# Fitting a nanobody to a DUF961 protein

A site that mixes oily and charged side chains poses a chemical problem: a binder must cover the nonpolar surface without taking water away from charges that it cannot compensate. The target here, a DUF961 domain-containing protein from Bacillota, offers such a site, with tryptophan, tyrosine and leucine lying among lysines and acidic residues on its strands and loops.

Target sequence: MKITDLIIDPKSLGSKLWLVEVSPAYEYQNNRRTDTVLGYRYTVALPEKCLEKVNVRIDGEKRMDTPDGYAEVRFDGLEVFIYWSQGQPQVGARAAGVHLVNPKA

Starting nanobody sequence: QLQLVESGGGLVQAGGSMRLSCAASGSISNYIFGWHRQAPGKQRELVAAIAGGGTNYDDSVKGRFTISRDNTKNTVYLQMNSLKVEDTAVYYCARVTAGGGGLYHYWGQGTQVTVSS

Here is the predicted structure of the unmutated complex.
């Protein structure tokens, strides 16, 4: 079993997810970025994990814009996994959707 | 260049109170700020964070510490009540910004808090 076969419980990110940036996720061919946007990356700060980041990939159209400051969010179908990049383990995430957590509360 | 200057630290008796200030050279609106602390021989840890109307606290300080801000003075505060000897540390203010899928922390110089029994 490879470490990258593991599925991480999303509760490991904590109960509060603070969205700070939405940016395009581009297609790469031959290690070069193309102009093709496959989806969007939702950069989240984790207040319960020392304000460390996790990037959540949602494919397809942009679901919300970069907030003014931050927005508390929740994700539909959040999956958290480990992948190798440049010889280092990295935390990745993907989801099917994203929603504001009660913006009027 | 952004500058963050912490102040308000010093010596305080256990059970006492102290307020730390973090003065920013520019606007603090729309940014995430955190107070962190580092005790000798320990790793730096997040104590409290503030963003918009939201806050978060480490369990060790919940109910005793309050983070707040004054946007007109470009200052973030940490009110510390019921201080314990184990709260002794250098306290650092940090601003967090995003760009290109990353989060970046801009640190102040720190202020020493010493709690004596």
């Amino acid at each position: 079993m490879k470490i990258t076969d593991l599925i991480i419980d999303p509760k490991s990110l904590g109960s509060k997810l603070w969205l700070v940036e939405v940016s395009p996720a581009y297609e790469y061919q031959n290690n070069r970025r193309t102009d093709t946007v496959l989806g969007y990356r939702y950069t989240v700060a984790l207040p319960e994990k020392c304000l460390e980041k996790v990037n959540v990939r949602i494919d397809g159209e942009k679901r919300m814009d970069t907030p003014d400051g931050y927005a508390e969010v929740r994700f539909d179908g959040l999956e958290v996994f480990i992948y190798w990049s440049q010889g280092q383990p990295q935390v990745g995430a993907r989801a099917a959707g994203v929603h504001l957590v009660n913006p009027k509360a | 260049q952004l500058q963050l200057v912490e102040s308000g630290g010093g010596l305080v008796q256990a059970g006492g109170s102290m307020r730390l200030s973090c003065a920013a050279s520019g606007s603090i609106s729309n940014y995430i700020f955190g107070w962190h602390r580092q005790a000798p021989g320990k790793q730096r840890e997040l104590v409290a964070a503030i963003a918009g109307g939201g806050t978060n606290y480490d369990d060790s300080v919940k109910g005793r510490f309050t983070i707040s801000r004054d946007n007109t003075k470009n200052t973030v505060y940490l009110q510390m009540n019921s201080l314990k000897v184990e709260d002794t540390a250098v306290y650092y203010c940090a601003r967090v910004t995003a760009g290109g899928g990353g989060l970046y922390h801009y640190w102040g110089q720190g202020t020493q808090v010493t709690v004596s029994s």

All structures and outcomes here are computed predictions, with no measured affinities behind them. Residues are numbered sequentially along each chain, not by an antibody convention.

The starting binder uses all three complementarity-determining regions (CDRs). Its CDR1 and CDR2 meet the target around Trp18, Leu51 and Tyr70, while CDR3 reaches across to target Val20, Glu21 and Lys53. Each round applies mutations to the running best, which at first is this nanobody.

## Round 1: Gly100→Tyr

Gly100→Tyr in CDR3 is predicted to destabilize the complex and is dropped. The glycine backbone hydrogen-bonds to target Glu21, whereas the mutant cannot be placed reliably on the target. A bulky ring may hinder the loop shape that this bond requires.

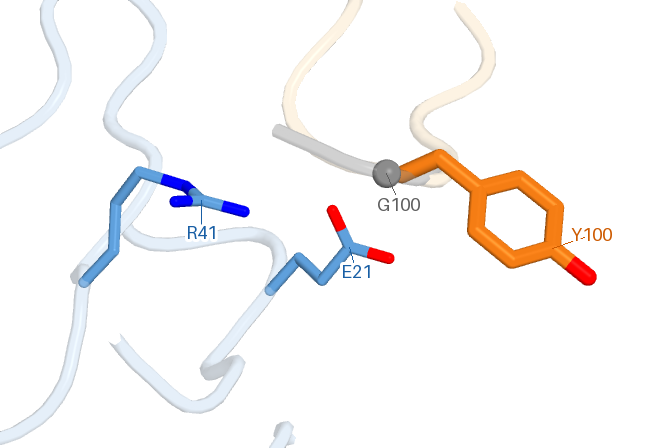
Binder Gly100→Tyr with target Glu21 and Arg41, with the old side chain in gray, the new one in orange and target residues in blue. Dashes in these pictures mark polar contacts in a single prediction; the text goes by what most predictions agree on, which may be fewer bonds.

## Round 2: Thr55→Ser + Gly100→Arg + His105→Asn

Together, Thr55→Ser + Gly100→Arg + His105→Asn are predicted to destabilize the complex greatly, so the starting design stays. In it, the backbones of CDR2 Thr55 and CDR3 Gly100 bond to target Lys16 and Glu21, respectively, and CDR3 His105 rests against target Leu51. The mutant's binding geometry is uncertain, and no single mutation can be blamed.

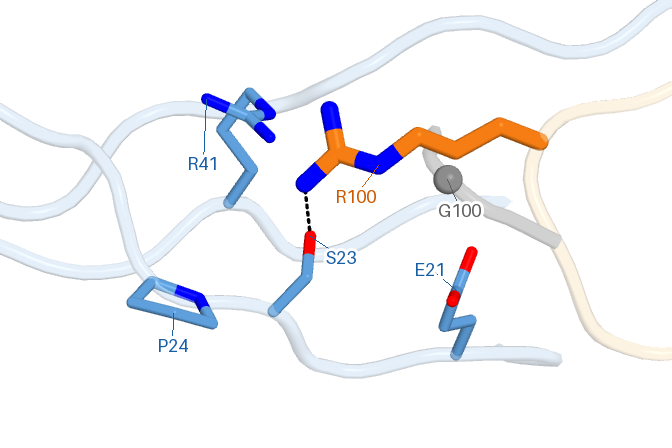
Binder Gly100→Arg with target Glu21, Ser23, Pro24 and Arg41.

## Round 3: Gly99→Arg

Gly99→Arg in CDR3 leaves predicted stability about the same and is not kept. Arginine could in principle pair with target Glu21, but it only grazes that residue, as glycine does. Elsewhere, binder Asn30 loses contact with target Asp68 at no evident net cost.

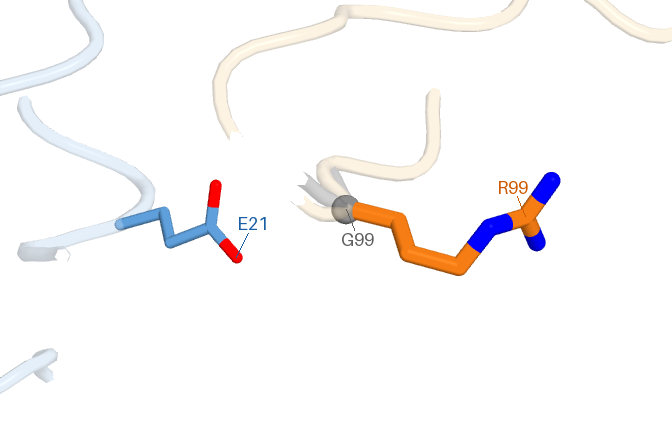
Binder Gly99→Arg with target Glu21.

## Round 4: Ile32→Asn

A large destabilization is predicted for Ile32→Asn in CDR1, which is discarded. Isoleucine nestles among target Trp18, Leu51 and Tyr70; with asparagine, no dependable arrangement emerges. A polar amide probably fits poorly here, since it would shed water with few hydrogen-bond partners to replace it.

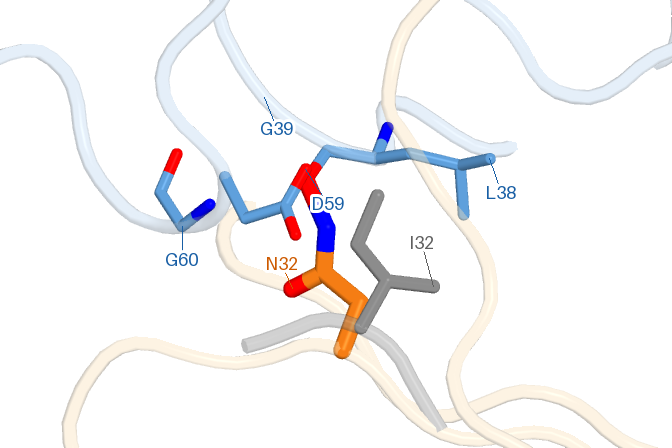
Binder Ile32→Asn with target Leu38, Gly39, Asp59 and Gly60, the old binder superimposed on the new pose.

## Round 5: Phe33→Met + Gly54→Asp + Asn56→His

Phe33→Met + Gly54→Asp + Asn56→His is predicted to stabilize the complex, and all three mutations enter the running best. Binder position 33, in CDR1, makes no consistent target contact before or after. In CDR2, Asp54 hydrogen-bonds to target Tyr70, as the glycine backbone did, but sits near the like charge of target Glu72. Binder His56 retains asparagine's contact with target Pro47 and the bond to its backbone, and also reaches target Glu48. The ring's broader contact may help, although its contribution is not isolated.

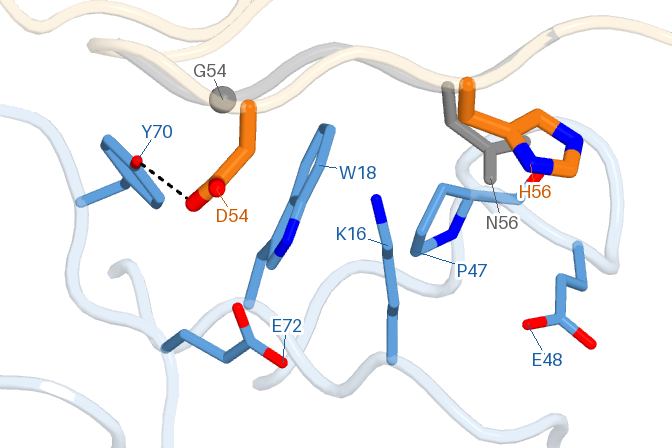
Binder Asn56→His + Gly54→Asp with target Lys16, Trp18, Pro47, Glu48, Tyr70 and Glu72.

## Round 6: Gly99→Arg

On the new running best, Gly99→Arg again has little effect on predicted stability and is set aside. Both residues merely brush target Glu21, so a nearby opposite charge does not guarantee a salt bridge.

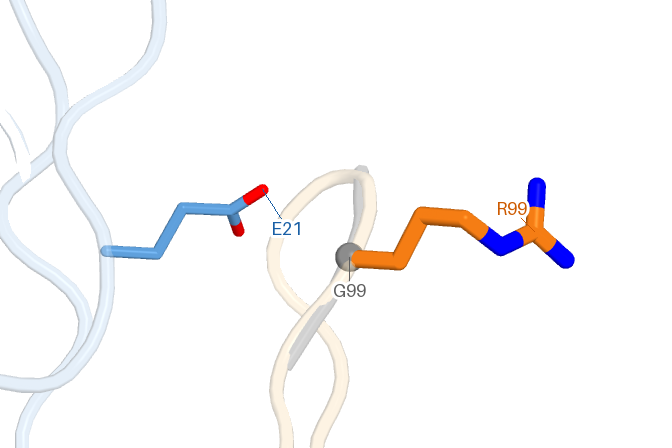
Binder Gly99→Arg shown with target Glu21.

## Round 7: Gly52→Leu + Gly99→Asp + Gly100→Glu

With Gly52→Leu + Gly99→Asp + Gly100→Glu, the complex is predicted to be destabilized, and the running best stands. In CDR2, Leu52 turns a glancing contact with target Tyr70 into close packing. In CDR3, Asp99 brings negative charge near target Glu21. Binder Glu100 keeps the backbone bond to that glutamate but lacks the one glycine now makes to target Arg41. Repulsion and the missing bond plausibly outweigh the added packing.

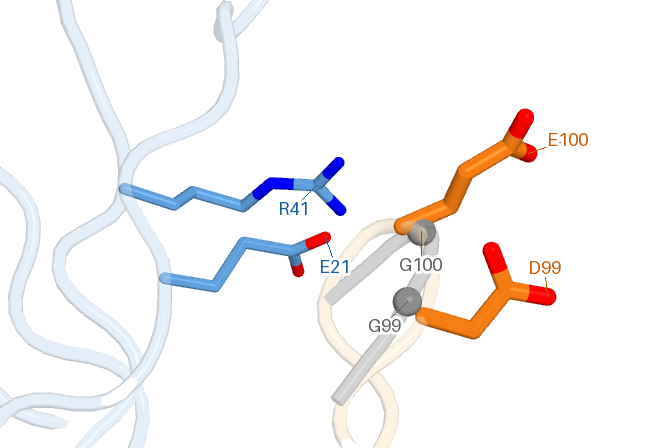
Binder Gly100→Glu + Gly99→Asp with target Glu21 and Arg41.

## Round 8: Gly53→Asp

Gly53→Asp in CDR2 is predicted to be roughly neutral and is not adopted. Glycine lies at the fringe of target Tyr70, and aspartate finds no lasting partner, suggesting that this position contributes little.

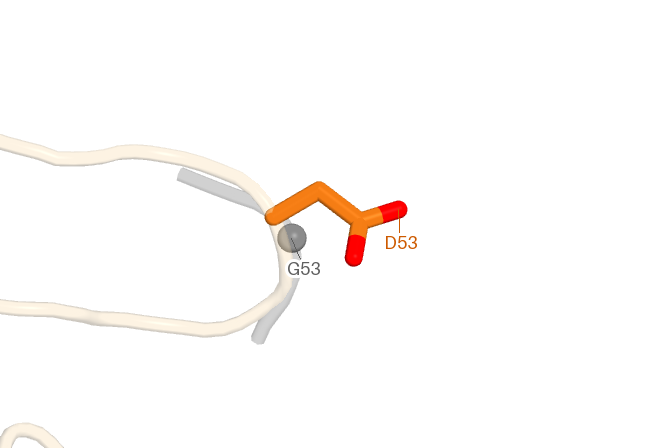
Binder Gly53→Asp, with no target residue near enough to draw.

## Round 9: Asp54→Glu

Asp54→Glu in CDR2 is predicted to stabilize the complex and is carried forward. Aspartate's hydrogen bond to target Tyr70 gives way to packing and a salt bridge with target Lys16, although target Glu72 remains close. The extra methylene probably lets the carboxylate reach the lysine.

Other contacts shift too. Binder Tyr31 gains a hydrogen bond to target Asp68, and the binder Gly52 backbone gains one to target Tyr70. Binder His56 loses its bond to the target Pro47 backbone but now touches target Trp18, which binder Ala49 releases.

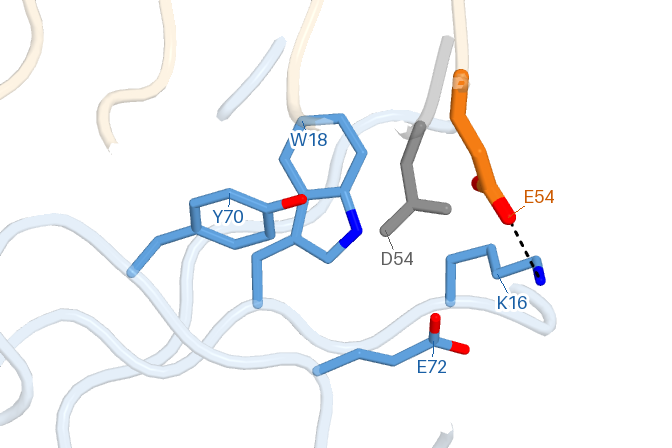
Binder Asp54→Glu with target Lys16, Trp18, Tyr70 and Glu72.

## Round 10: Gly102→Tyr

Gly102→Tyr in CDR3 is predicted to destabilize the complex sharply and is rejected. Glycine skims target Glu21, Thr43 and Lys53, while tyrosine skims only Glu21. Binder Leu103 gains contact with target Thr43, but binder Tyr31 loses its bond to target Asp68, and binder Ala49 and His56 reverse their shifts of round 9. The ring may disturb the overall fit without finding a partner of its own.

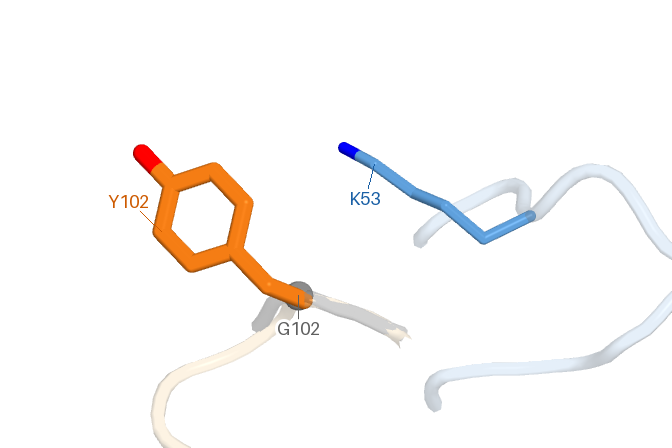
Binder Gly102→Tyr with target Lys53.

## Round 11: His56→Met

For His56→Met in CDR2, the prediction is strong destabilization, so histidine stays. Both side chains lie against target Trp18 and Pro47, and these contacts do not explain the difference. Farther away, binder Glu54 is no longer near target Glu72, and the binder Ala51 backbone loses its bond to target Tyr70. Flexible methionine may position CDR2 less well than a rigid, polar ring.

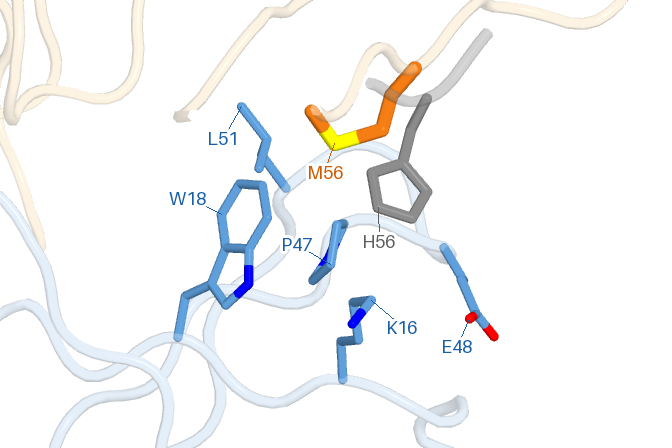
Binder His56→Met with target Lys16, Trp18, Pro47, Glu48 and Leu51.

## Round 12: Gly52→Lys + Ala98→Asp + Gly99→Tyr

Gly52→Lys + Ala98→Asp + Gly99→Tyr is predicted to destabilize the complex severely and is dropped. Beforehand, the CDR2 Gly52 backbone bonds to target Tyr70, and CDR3 Ala98 sits against target Val20 and Glu21, with binder Gly99 at the margin. The mutant has no trustworthy placement. Aspartate between an oily valine and another acid is one plausible cause.

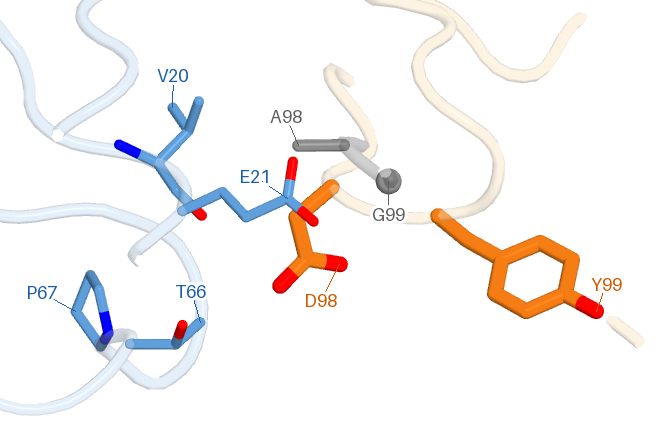
Binder Ala98→Asp + Gly99→Tyr with target Val20, Glu21, Thr66 and Pro67.

## Round 13: Ala98→Pro + Gly99→Leu + Leu103→Asn

The CDR3 combination Ala98→Pro + Gly99→Leu + Leu103→Asn brings a large predicted destabilization and is not kept. Binder Pro98 gives up target Val20 and Glu21 for a faint contact with Lys53, and binder Leu99 has no steady partner. Binder Asn103 still touches target Lys53 and bonds to its backbone, but lacks leucine's contact with target Ala45. The bond from binder Gly101 to target Asn55 also disappears, suggesting a displaced loop.

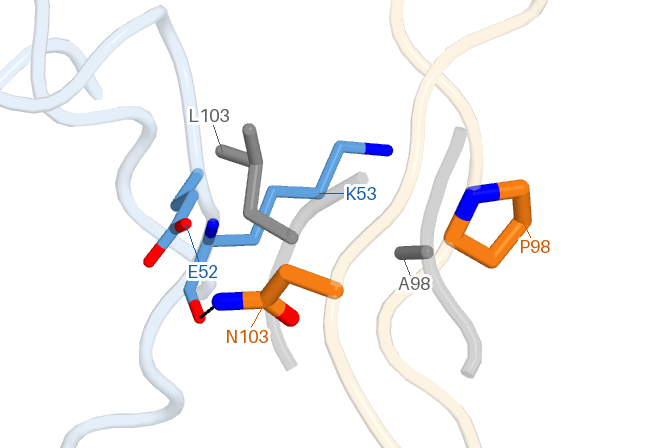
Binder Leu103→Asn + Ala98→Pro with target Glu52 and Lys53, the old binder overlaid on the new pose.

## Round 14: Ile32→Trp + Ala49→Ile + Leu103→Ile

Ile32→Trp + Ala49→Ile + Leu103→Ile, one mutation per CDR, is predicted to destabilize the complex greatly, leaving the running best unchanged. Binder Ile32 and Ala49 both meet target Leu51, while binder Leu103 covers target Ala45 and Lys53. The mutant's contacts cannot be assigned reliably. Enlarging two side chains around the same leucine may overcrowd the patch, even though both remain hydrophobic.

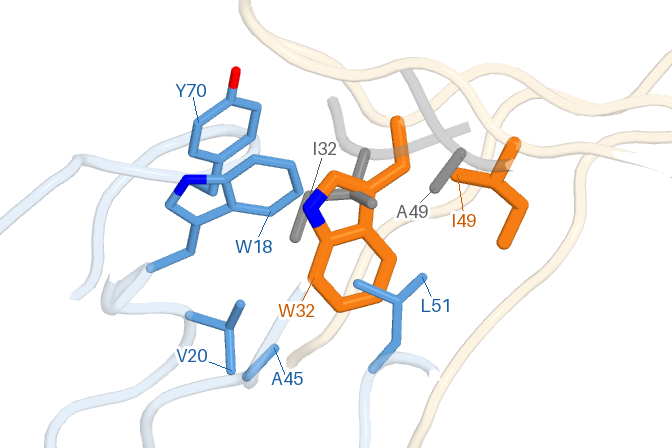
Binder Ile32→Trp + Ala49→Ile with target Trp18, Val20, Ala45, Leu51 and Tyr70.

## Round 15: Gly101→Asn + Gly102→Gln + Leu103→Tyr

In CDR3, Gly101→Asn + Gly102→Gln + Leu103→Tyr is predicted to be strongly destabilizing and is discarded. The binder Gly101 backbone bonds to target Glu21 and Asn55, whereas the backbones of Asn101 and Gln102 bond to target Lys53. Binder position 103 moves from target Ala45 and Lys53 to Glu52, and binder Ala98 leaves target Val20. The new bonds apparently cannot compensate for the original arrangement.

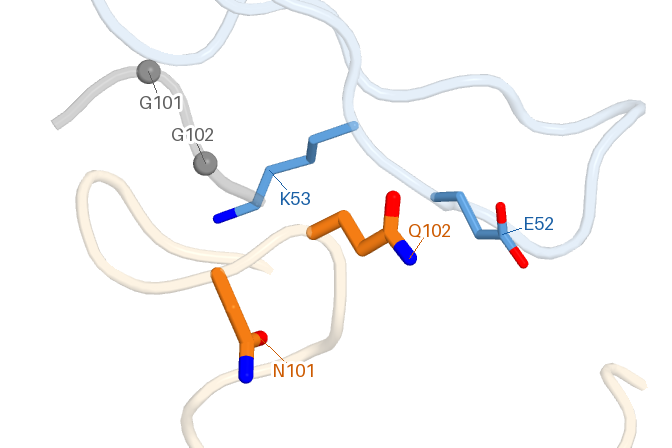
Binder Gly101→Asn + Gly102→Gln with target Glu52 and Lys53, the old binder superimposed on the new pose.

## Round 16: Ile32→Val

Ile32→Val in CDR1 is predicted to destabilize the complex heavily, and isoleucine is retained. Valine still touches target Trp18, Leu51 and Tyr70, and some nonpolar contacts appear elsewhere. However, binder Asn30 loses its bonds to the backbones of target Asp68 and Tyr70, and binder Tyr31 loses its bond to target Asp68. Isoleucine's extra carbon may hold CDR1 where these bonds can form.

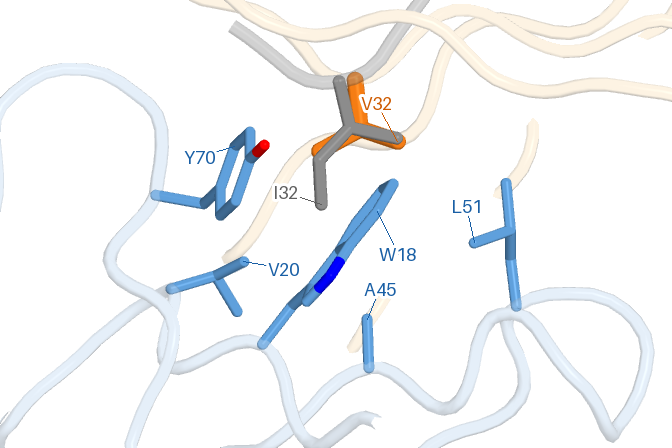
Binder Ile32→Val with target Trp18, Val20, Ala45, Leu51 and Tyr70.

## Round 17: Tyr31→Ala

Tyr31→Ala in CDR1 causes a large predicted destabilization and is rejected. Tyrosine hydrogen-bonds to target Asp68 and lies over target Gly69, while alanine makes no persistent contact. Despite gains elsewhere, binder Asn30 again loses its bonds to the target backbone, and binder Ile32 parts from target Tyr70. These CDR1 residues seem to work as a unit.

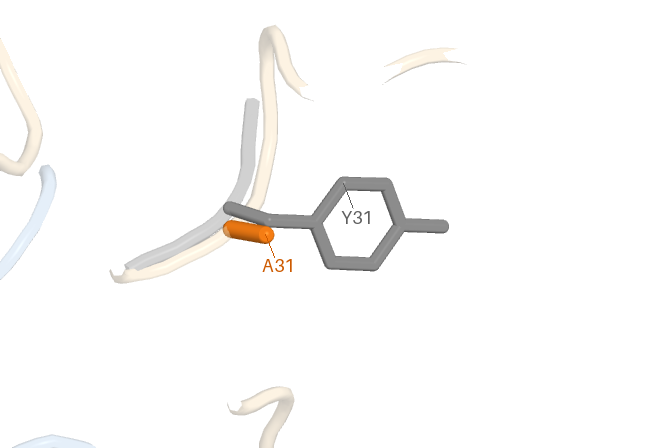
Binder Tyr31→Ala, with the old binder overlaid on the new pose and no target residue near enough to draw.

## Round 18: Asn30→Tyr + Glu54→Phe + Gly102→Tyr

Asn30→Tyr + Glu54→Phe + Gly102→Tyr is predicted to destabilize the complex sharply and is not adopted. In CDR1, Tyr30 touches target Asp68 but lacks asparagine's hydrogen bonds to target Asp68, Tyr70 and Lys104. In CDR2, Phe54 trades the salt bridge with target Lys16 for packing against target Trp18, Glu72 and Pro103. In CDR3, Tyr102 only brushes target Lys53. The lost polar bonds may matter, but Gly102→Tyr is already costly alone.

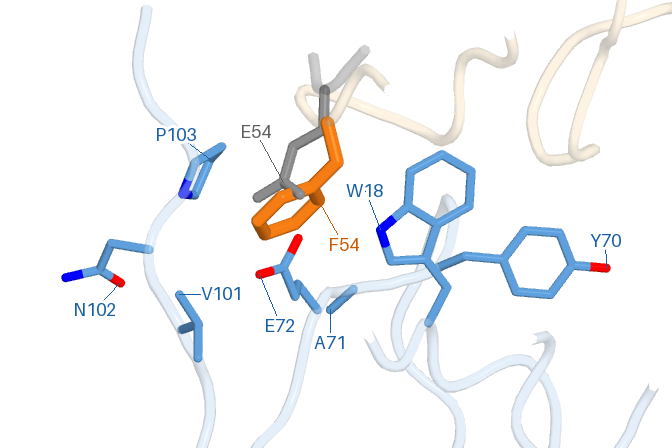
Binder Glu54→Phe with target residues including Trp18, Tyr70, Glu72 and Pro103, the old binder superimposed on the new pose.

## Round 19: His105→Phe

His105→Phe in CDR3 is predicted to stabilize the complex and joins the running best. The histidine touches target Leu51 in the starting design but by now has no consistent partner. Phenylalanine restores that contact, probably because a nonpolar ring suits leucine better than a polar imidazole does.

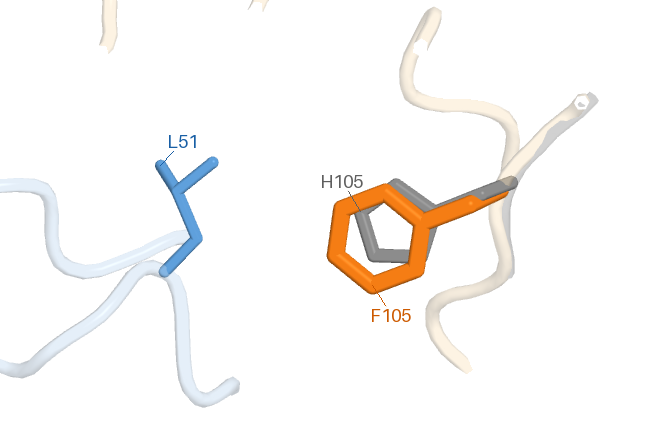
Binder His105→Phe with target Leu51.

## What the target wants from a binder

The best design overall comes from round 19. Relative to the start it carries Phe33→Met + Gly54→Glu + Asn56→His + His105→Phe, which together are predicted to stabilize the complex greatly, with a confidently modelled interface.

Final nanobody sequence: QLQLVESGGGLVQAGGSMRLSCAASGSISNYIMGWHRQAPGKQRELVAAIAGGETHYDDSVKGRFTISRDNTKNTVYLQMNSLKVEDTAVYYCARVTAGGGGLYFYWGQGTQVTVSS

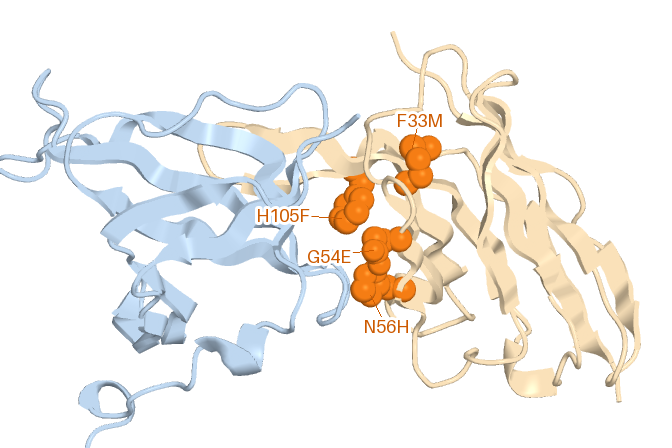
The whole final complex, with the target in pale blue, the binder in pale orange and side chains that differ from the start as orange spheres.

The predictions favor closely fitted nonpolar side chains over target Trp18, Leu51 and Tyr70. Binder Ile32 is central and is preferred to both smaller valine and polar asparagine. Binder Ala49, Ala51, Phe105 and framework Leu46 complete the cover, with histidine favored over methionine at position 56.

Around this patch, they favor polar groups with the right reach: binder Asn30 and Tyr31 for the target loop from Asp68 to Tyr70, and glutamate at binder position 54 for target Lys16. In CDR3, they favor small Ala98 and aliphatic Leu103 flanking the glycines, where the Gly100 and Gly101 backbones bond to target Glu21, Arg41 and Asn55.

The predictions argue against trimming binder Tyr31 or Ile32 and against bulky rings at binder positions 100 and 102. Acidic residues near target Glu21 also look unfavorable, though that evidence comes only from combined mutations. Charges that find no partner, as at binder positions 53 and 99, bring no predicted gain.